# Reshaping a minibinder against a Bacteroidota DUF5655 protein

The target, a DUF5655 domain-containing protein from Bacteroidota: MEFFRIIDKQVSQKIIQDKVNPQTLDKFTESMFFLENKNSNFSGATLWGEFLISYNKINGGVRFTLLDCPNALSWTITTGFPPERSKIILHCTINRTQKPQEFIDEIVAFLDEWETGLNSQF

The starting minibinder, 67 residues long: MDIEEIIEELKGEDPRDAIKEFFQYLKEYIRENPGSPFFSLPFIRDLLYEAYKKFGVYKEDSSFFRV

Co-folded model of the target and the binder:
């Protein structure tokens, strides 16, 4: 399953990479709490419990992935890509094709927070 | 004030809202008490576990992100 938001803000990939990182999560979402660095990853508390989370700078921006999540929840904040190359794209994926509506509603609410945070910070 | 009092106060709310408010409380308390030995990582994890348990996140139904 895929979910995405288009944020009507023009910023460089460098600015996204500088401002969006594990230590600044609380500026973008109320649903996460940074705990500690774990080698190249980090531990974070979420509404769904504690996870080992990867953070990667990628072409266009950044990617987060819940590494010990069986649904492989991952989201990216990028710019320079279609359909709106000048805007920020928030893209979220899970490795499932079917989930209960309650599960989908939780992802949608999580992305609503990130969208609000991205609009507020940029 | 007392972290146990905050957890009891939040217990009656929707579990998702209670967790968010608890995260905000922890962030503010840590910021106001830098260097406190009570905010070591093991202590914070114990508090989070108690909060998750009291708010119902660790009930079988509330852990569906892990199934």
């Amino acid at each position: 399953m895929e979910f995405f938001r288009i944020i009507d803000k023009q910023v460089s990939q460098k600015i996204i990479q500088d401002k969006v990182n594990p230590q600044t999560l609380d500026k973008f979402t109320e649903s996460m709490f940074f705990l500690e660095n774990k080698n190249s990853n980090f531990s974070g508390a979420t509404l769904w419990g504690e996870f080992l989370i990867s953070y990667n700078k990628i072409n266009g921006g950044v990617r987060f992935t819940l590494l010990d999540c069986p649904n492989a929840l991952s989201w990216t904040i990028t710019t320079g890509f279609p359909p709106e190359r000048s805007k920020i794209i928030l893209h979220c994926t899970i490795n499932r094709t079917q989930k209960p509506q309650e599960f989908i509603d939780e992802i949608v609410a999580f992305l609503d927070e990130w969208e609000t945070g991205l609009n507020s910070q940029f | 004030m007392d972290i146990e009092e905050i957890i009891e106060e939040l217990k009656g709310e929707d579990p998702r809202d209670a967790i968010k408010e608890f995260f905000q409380y922890l962030k503010e308390y840590i910021r106001e008490n830098p260097g406190s030995p009570f905010f070591s990582l093991p202590f914070i994890r114990d508090l989070l576990y108690e909060a998750y348990k009291k708010f119902g996140v660790y009930k079988e139904d509330s852990s569906f992100f892990r199934v």

The site centered on the target's strand residues Phe33, Leu35 and Ala45 and the loop carrying Leu47 and Trp48, with acidic side chains around it. The binder covered it with its second and third helices, while its C-terminal tail reached the target helix bearing Phe103. Every structure and outcome here was computed, and none was measured. Each mutant was compared with the template, the best design up to that point.

## 1. Lysine 20 to serine, valine 57 to tryptophan

This mutant was a poorer predicted binder. In the binder's second helix, Lys20 had lain against the target's Glu30 and Leu47 and formed a salt bridge with Glu113. Serine only grazed the surface, while the tryptophan in the tail simply kept valine's contact with target Trp48. The lost bridge was a plausible cause, though the changes were not separated.

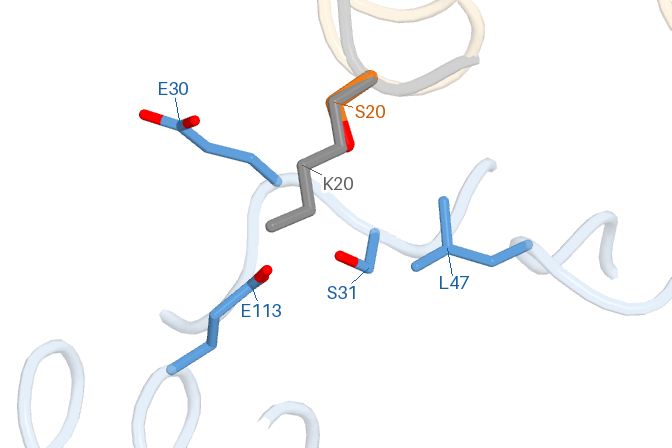
Lysine 20 to serine (old side chain gray, new orange) beside target Glu30, Ser31, Leu47 and Glu113 (blue). In every panel, a dashed line is a polar contact in that particular model; the text goes by what most predictions agree on, which may be fewer bonds.

## 2. Arginine 45 to histidine, tyrosine 52 to leucine

The pair was predicted to be severely damaging, and the binder could no longer be placed reliably. From the third helix, Arg45 had formed salt bridges with target Glu36 and Glu50, and Tyr52 had hydrogen-bonded to the backbone of target Thr46. Histidine is shorter than arginine and mostly uncharged, and leucine has no hydroxyl, so neither seemed a likely substitute.

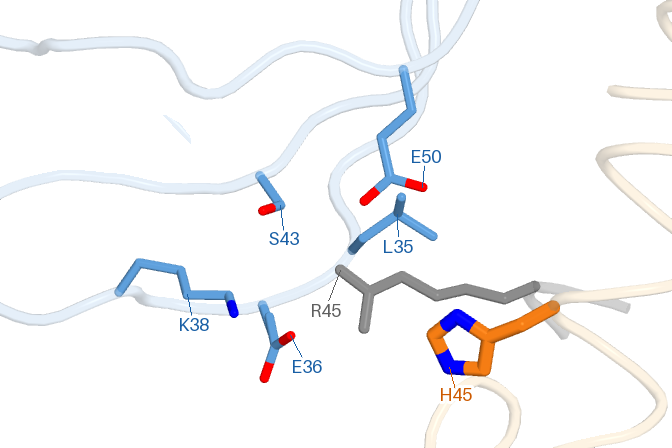
Arginine 45 to histidine, overlaid on the template's pose, near target Glu36, Lys38 and Glu50.

## 3. Phenylalanine 23 to tyrosine, phenylalanine 64 to glycine

These changes were expected to reduce affinity. Phe23, in the second helix, had nestled among the target's Ser31, Met32, Phe33, Ala45 and Thr46. Tyrosine lost Met32 and Phe33 and bonded to the Thr46 backbone, which binder Tyr52 then ceased to do. In the tail, glycine gave up Phe64's contacts with target Glu102 and Phe103. Either change could have been responsible.

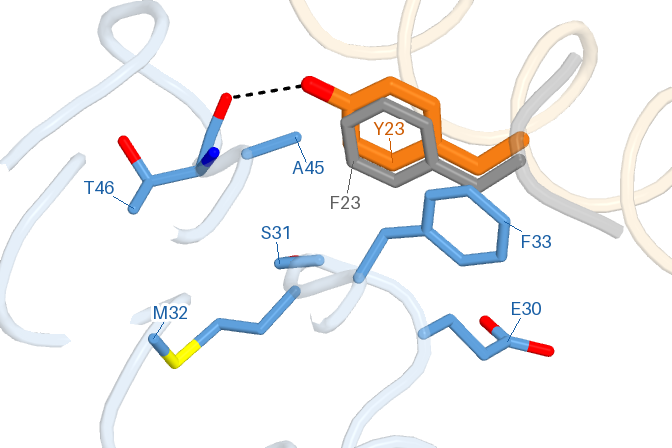
Phenylalanine 23 to tyrosine among target Ser31, Met32, Phe33, Ala45 and Thr46.

## 4. Tyrosine 52 to leucine

On its own, this change came out behind in the prediction. Leucine touched target Leu47, but gave up tyrosine's hydrogen bond to Thr46 and its contact with Gly49. Extra greasy contact evidently did not replace a ring presenting a hydroxyl to the backbone. The setback was smaller than in mutant 2, suggesting that losing binder Arg45 had added to the damage there.

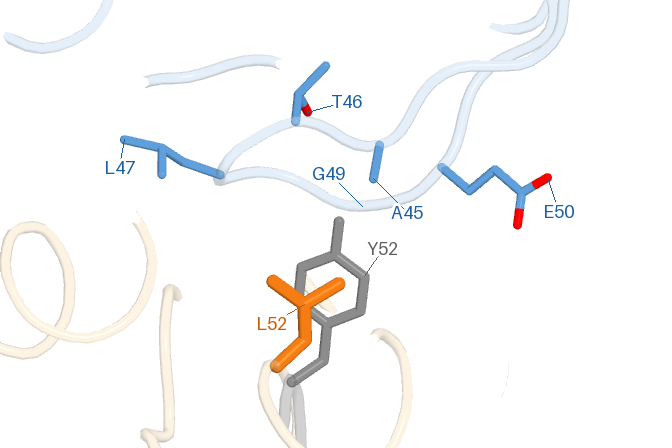
Tyrosine 52 to leucine beside target Thr46, Leu47 and Gly49.

## 5. Lysine 27 to threonine, arginine 66 to glutamate

The combination was predicted to be tolerated, with no gain to displace the template. Threonine loosened the second helix's contact with target Asp26 and Phe33, while binder Arg31 picked up a salt bridge to Asp26, perhaps compensating. In the tail, Arg66 had had no steady partner, and glutamate only brushed target Pro70, Asn71 and Arg96.

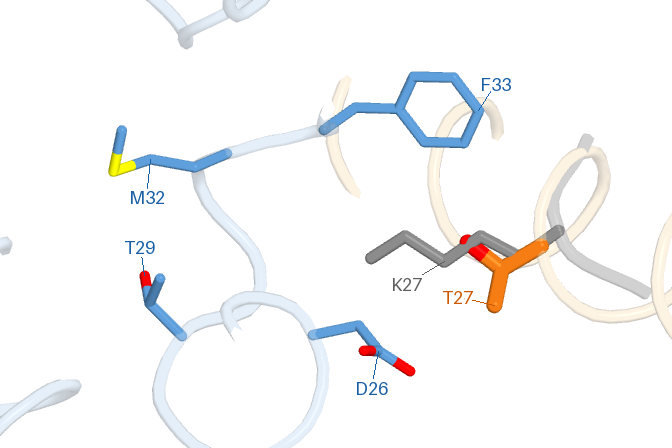
Lysine 27 to threonine near target Asp26 and Phe33.

## 6. Phenylalanine 23 to tyrosine, phenylalanine 64 to histidine

The result was a poorer predicted binder. Tyr23 kept target Phe33 this time, but again bonded to the Thr46 backbone while binder Tyr52 let go, hinting that the hydroxyls competed. His64 found no lasting contact, and the salt bridge from binder Arg16 to target Glu106 disappeared. With both sites altered, the blame could not be divided.

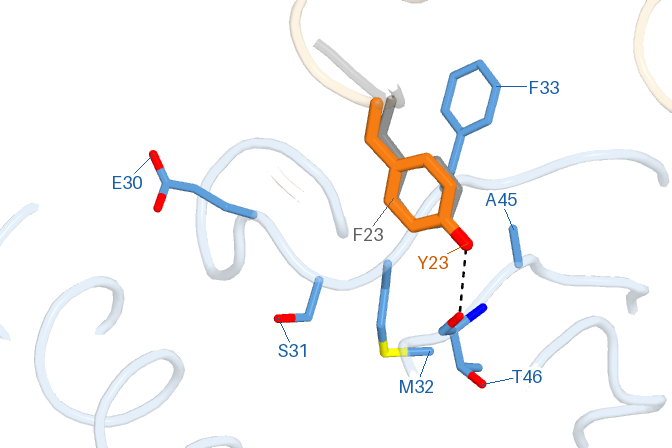
Phenylalanine 23 to tyrosine with target Ser31, Phe33, Ala45 and Thr46.

## 7. Lysine 27 to leucine, tyrosine 52 to phenylalanine

This mutant fell behind the template in the prediction. Leu27 preserved lysine's contacts with target Asp26 and Phe33. Phe52 still rested on target Gly49 but could not bond to Thr46, and some packing along the binder's second helix was lost too. Together with mutant 4, this pointed toward the tyrosine hydroxyl, though it did not isolate it.

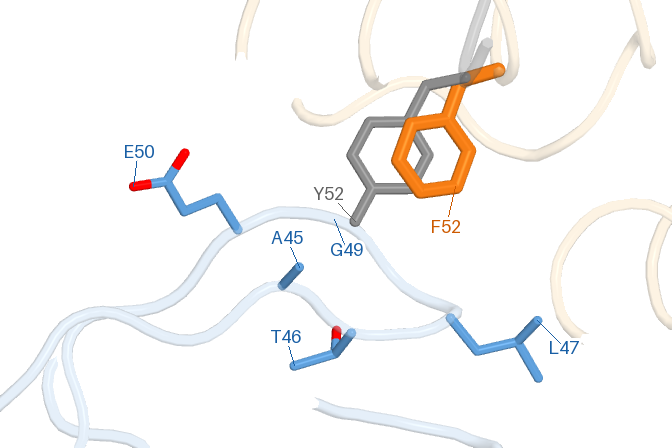
Tyrosine 52 to phenylalanine beside target Thr46 and Gly49.

## 8. Phenylalanine 64 to tyrosine

Predicted affinity was essentially unchanged, and the template stayed. The tail residue traded its packing against target Glu102 and Phe103 for a backbone hydrogen bond to Asn71. That such an exchange made so little difference suggested the original ring had been only loosely seated.

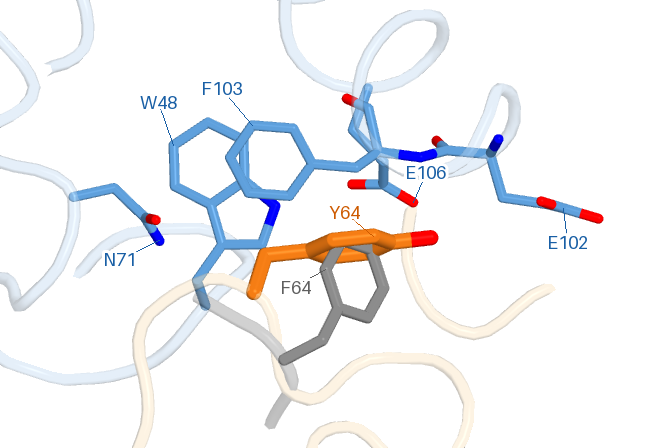
Phenylalanine 64 to tyrosine near target Asn71, Glu102 and Phe103.

## 9. Arginine 66 to valine

This change was neutral in the prediction and was not kept. Neither side chain engaged the target steadily. As with the glutamate of mutant 5, the charge at this tail position appeared to matter little in this template.

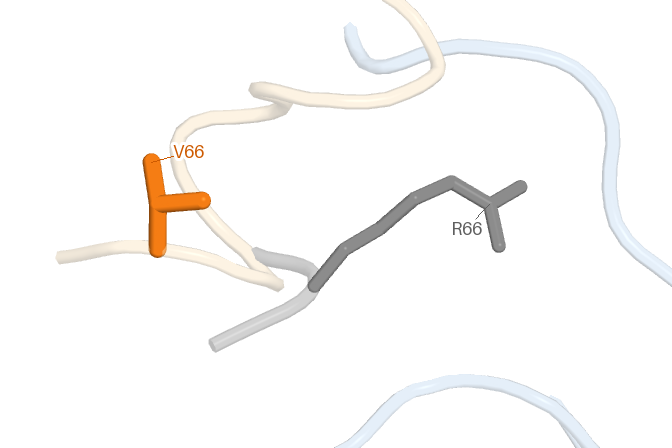
Arginine 66 to valine, with the old binder overlaid on the new pose and no target residue close enough to draw.

## 10. Lysine 20 to arginine, phenylalanine 23 to glutamine

Together these were expected to reduce affinity sharply, and no dependable binding mode emerged. Arginine retained the charge that had paired with target Glu113, whereas glutamine put a polar amide where a ring had lain against target Met32, Phe33 and Ala45. Chemistry made glutamine the likelier culprit, but it was not tested alone.

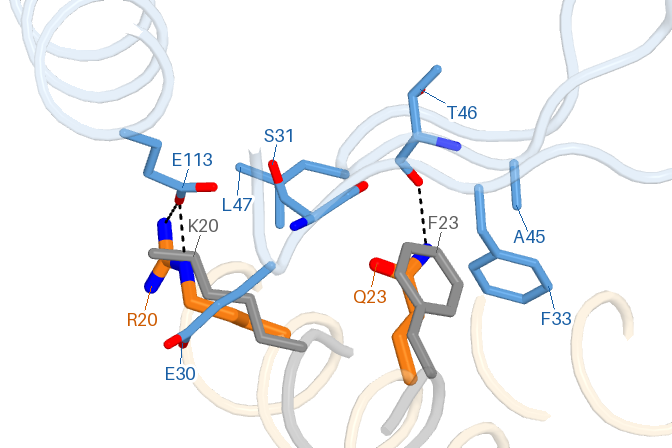
Phenylalanine 23 to glutamine and lysine 20 to arginine, with target Phe33, Ala45, Leu47 and Glu113.

## 11. Phenylalanine 65 to glutamate

The substitution was predicted to be tolerated without improving on the template. Phe65, in the tail, had touched target Phe103, and glutamate instead formed a salt bridge with Lys99. A hydrophobic contact and an ion pair seemed to be of similar worth at this edge of the site.

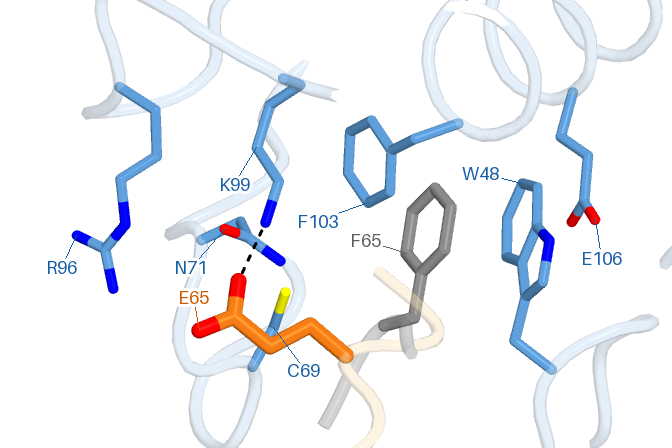
Phenylalanine 65 to glutamate near target Lys99 and Phe103.

## 12. Phenylalanine 23 to arginine, phenylalanine 64 to isoleucine

This mutant came out far behind in the prediction, with its placement on the target uncertain. There were therefore no new contacts to read. Isoleucine kept the tail position hydrophobic, but arginine brought a charge to the largely nonpolar patch around target Phe33 and Ala45, which was probably the harsher change.

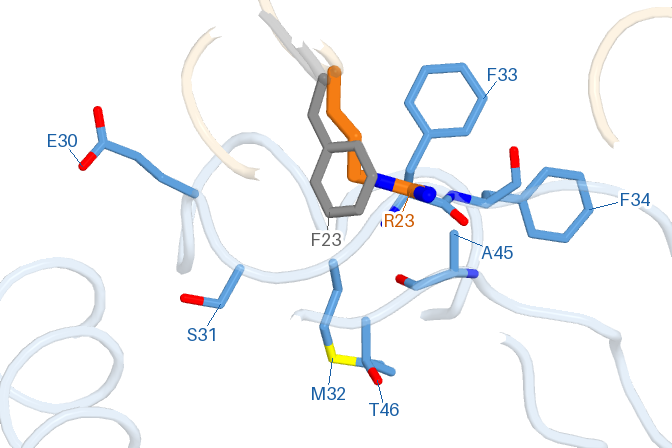
Phenylalanine 23 to arginine, overlaid on the template's pose, among target Met32, Phe33, Ala45 and Thr46.

## 13. Tyrosine 49 to asparagine

This change was predicted to be advantageous, and the mutant became the template. Neither residue at this third-helix position made steady contact with the target. The gain appeared in the tail, where binder Lys59 now bonded to the backbone of target Glu50, lay against Phe51 and formed a salt bridge with Asp68. Removing a bulky ring may have let the tail settle, but the contacts did not reveal how.

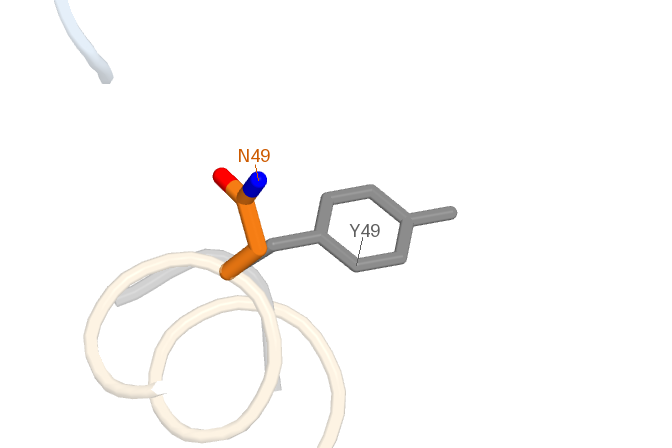
Tyrosine 49 to asparagine, with no target residue close enough to draw.

## 14. Phenylalanine 64 to isoleucine

Made alone on the new template, this change was expected to enhance affinity and was carried forward. Phe64 had by now been touching target Phe103 and bonding through its backbone to Asn71. Isoleucine kept both interactions and also reached Trp48, Phe51 and Leu73. Nearby, binder Ser62 met target Trp48, and Ser63 hydrogen-bonded to target Glu106.

A compact, branched side chain apparently fitted this hydrophobic pocket better than a flat ring. That strengthened the case against Arg23 in mutant 12, although the templates differed.

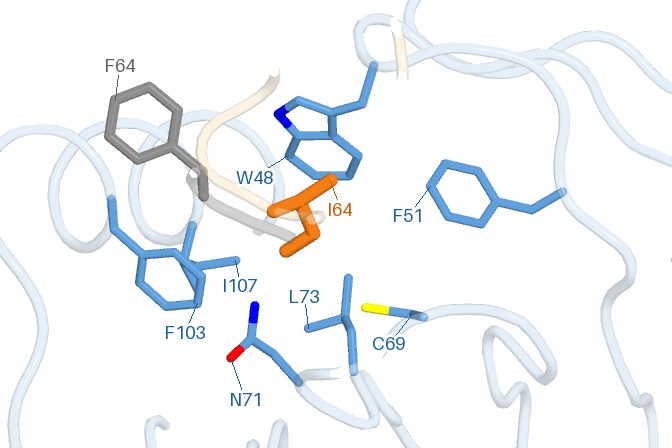
Phenylalanine 64 to isoleucine among target Trp48, Phe51, Asn71, Leu73 and Phe103.

## 15. Leucine 41 to valine, serine 63 to valine

The double mutant was a better predicted binder and took over as the template. In the third helix, Val41 kept target Glu36 but released Leu35, while binder Ile44 gained contact with both Leu35 and Phe33. In the tail, Val63 exchanged serine's hydrogen bond for broader packing across target Glu102, Phe103 and Glu106. Closer nonpolar contact at either site could have explained the gain.

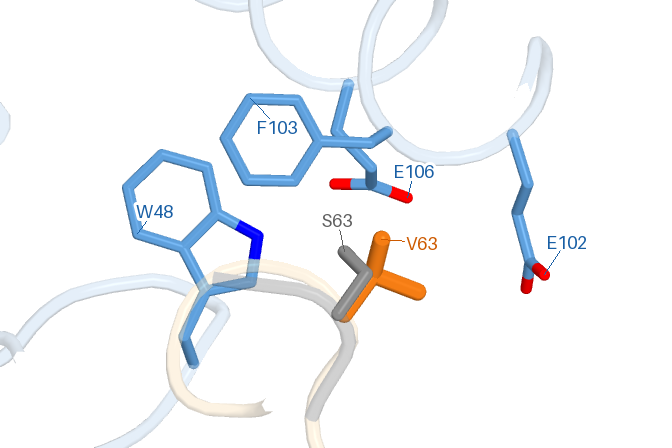
Serine 63 to valine against target Glu102, Phe103 and Glu106.

## 16. Lysine 20 to valine, phenylalanine 23 to arginine

These changes were predicted to be highly damaging. Val20 kept only target Glu30, losing Leu47 and the Glu113 salt bridge. Arg23 bonded to the backbone of target Glu30 and Met32 but left Ala45 and Thr46, and binder Leu26 and Ile44 both lost target Phe33. The new hydrogen bonds apparently could not offset the combined losses.

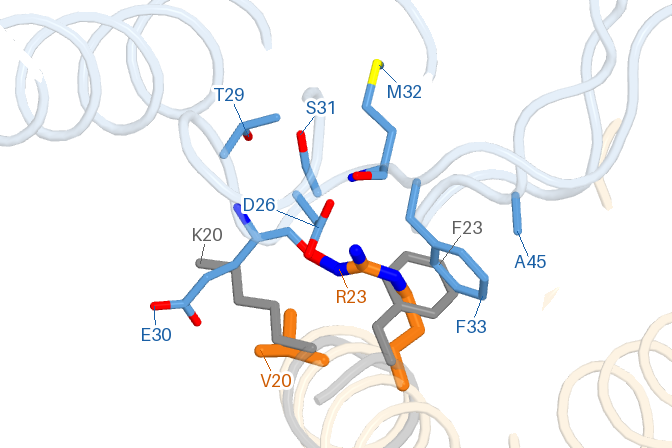
Phenylalanine 23 to arginine and lysine 20 to valine near target Glu30, Met32, Phe33 and Ala45.

## 17. Lysine 27 to leucine, valine 67 to glutamine

The prediction put this mutant level with the template, which was retained. Lys27 had by this stage formed a salt bridge with target Asp26. Leucine lost it but touched Phe33, and binder Arg31 took over the pairing. At the tail's tip, Gln67 kept valine's contacts with target Pro70 and Lys99 and added a hydrogen bond to Arg96. Some second-helix packing slipped, perhaps canceling any benefit.

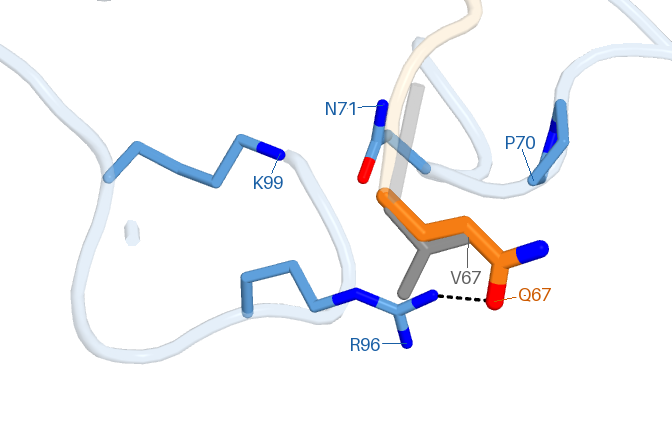
Valine 67 to glutamine near target Pro70, Arg96 and Lys99.

## 18. Lysine 27 to leucine

Alone, the change was again predicted to be tolerated and was not adopted. Leu27 gave up the salt bridge to target Asp26 and joined binder Leu48 on target Phe33, while binder Leu26 and Ile44 withdrew from that ring. Contacts thus seemed merely redistributed. This also made Phe52 the likelier problem in mutant 7, albeit on an earlier template.

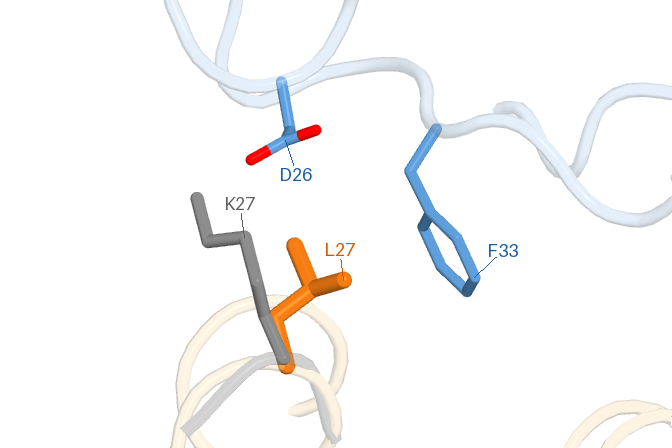
Lysine 27 to leucine beside target Asp26 and Phe33.

## The final design and what the target wants

Mutant 15 was the best design overall: MDIEEIIEELKGEDPRDAIKEFFQYLKEYIRENPGSPFFSVPFIRDLLNEAYKKFGVYKEDSVIFRV

It combined tyrosine 49 to asparagine, phenylalanine 64 to isoleucine, leucine 41 to valine and serine 63 to valine. It was a far better predicted binder than the start, with a confidently modelled interface.

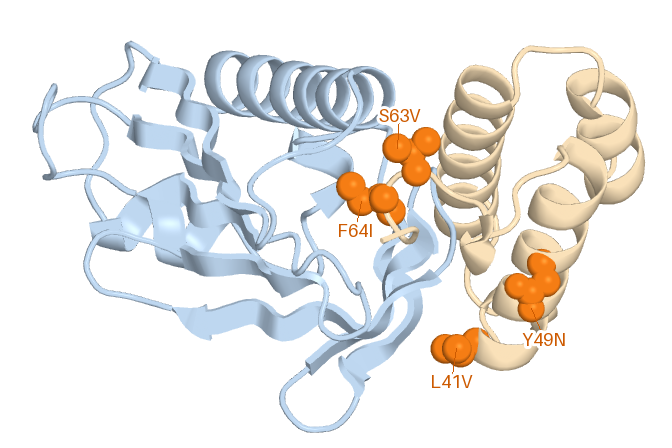
The final complex, with the target pale blue, the binder pale orange and side chains that differ from the start as orange spheres.

The predictions favored keeping the binder's helical anchors: Phe23 on the nonpolar patch around target Phe33 and Ala45, Tyr52 bonding to the target's Thr46 backbone, and the long, positive Lys20 and Arg45 facing target glutamates. Of these, only Tyr52 was changed alone, so the others rested on paired changes. Binder Ile44 and Leu48 added hydrophobic cover over target Leu35.

In the binder's tail, the predictions favored isoleucine at 64, filling the pocket of target Trp48, Phe51, Leu73, Phe103 and Ile107. Valines at 63 and 41 helped as a pair, and asparagine at 49 helped indirectly, accompanied by Lys59 reaching target Asp68. Binder positions 27 and 65 to 67 accepted the substitutions tried. The changes to avoid, on these predictions, were polar or charged groups at 23, loss of the hydroxyl at 52, and short, uncharged residues at 20 or 45.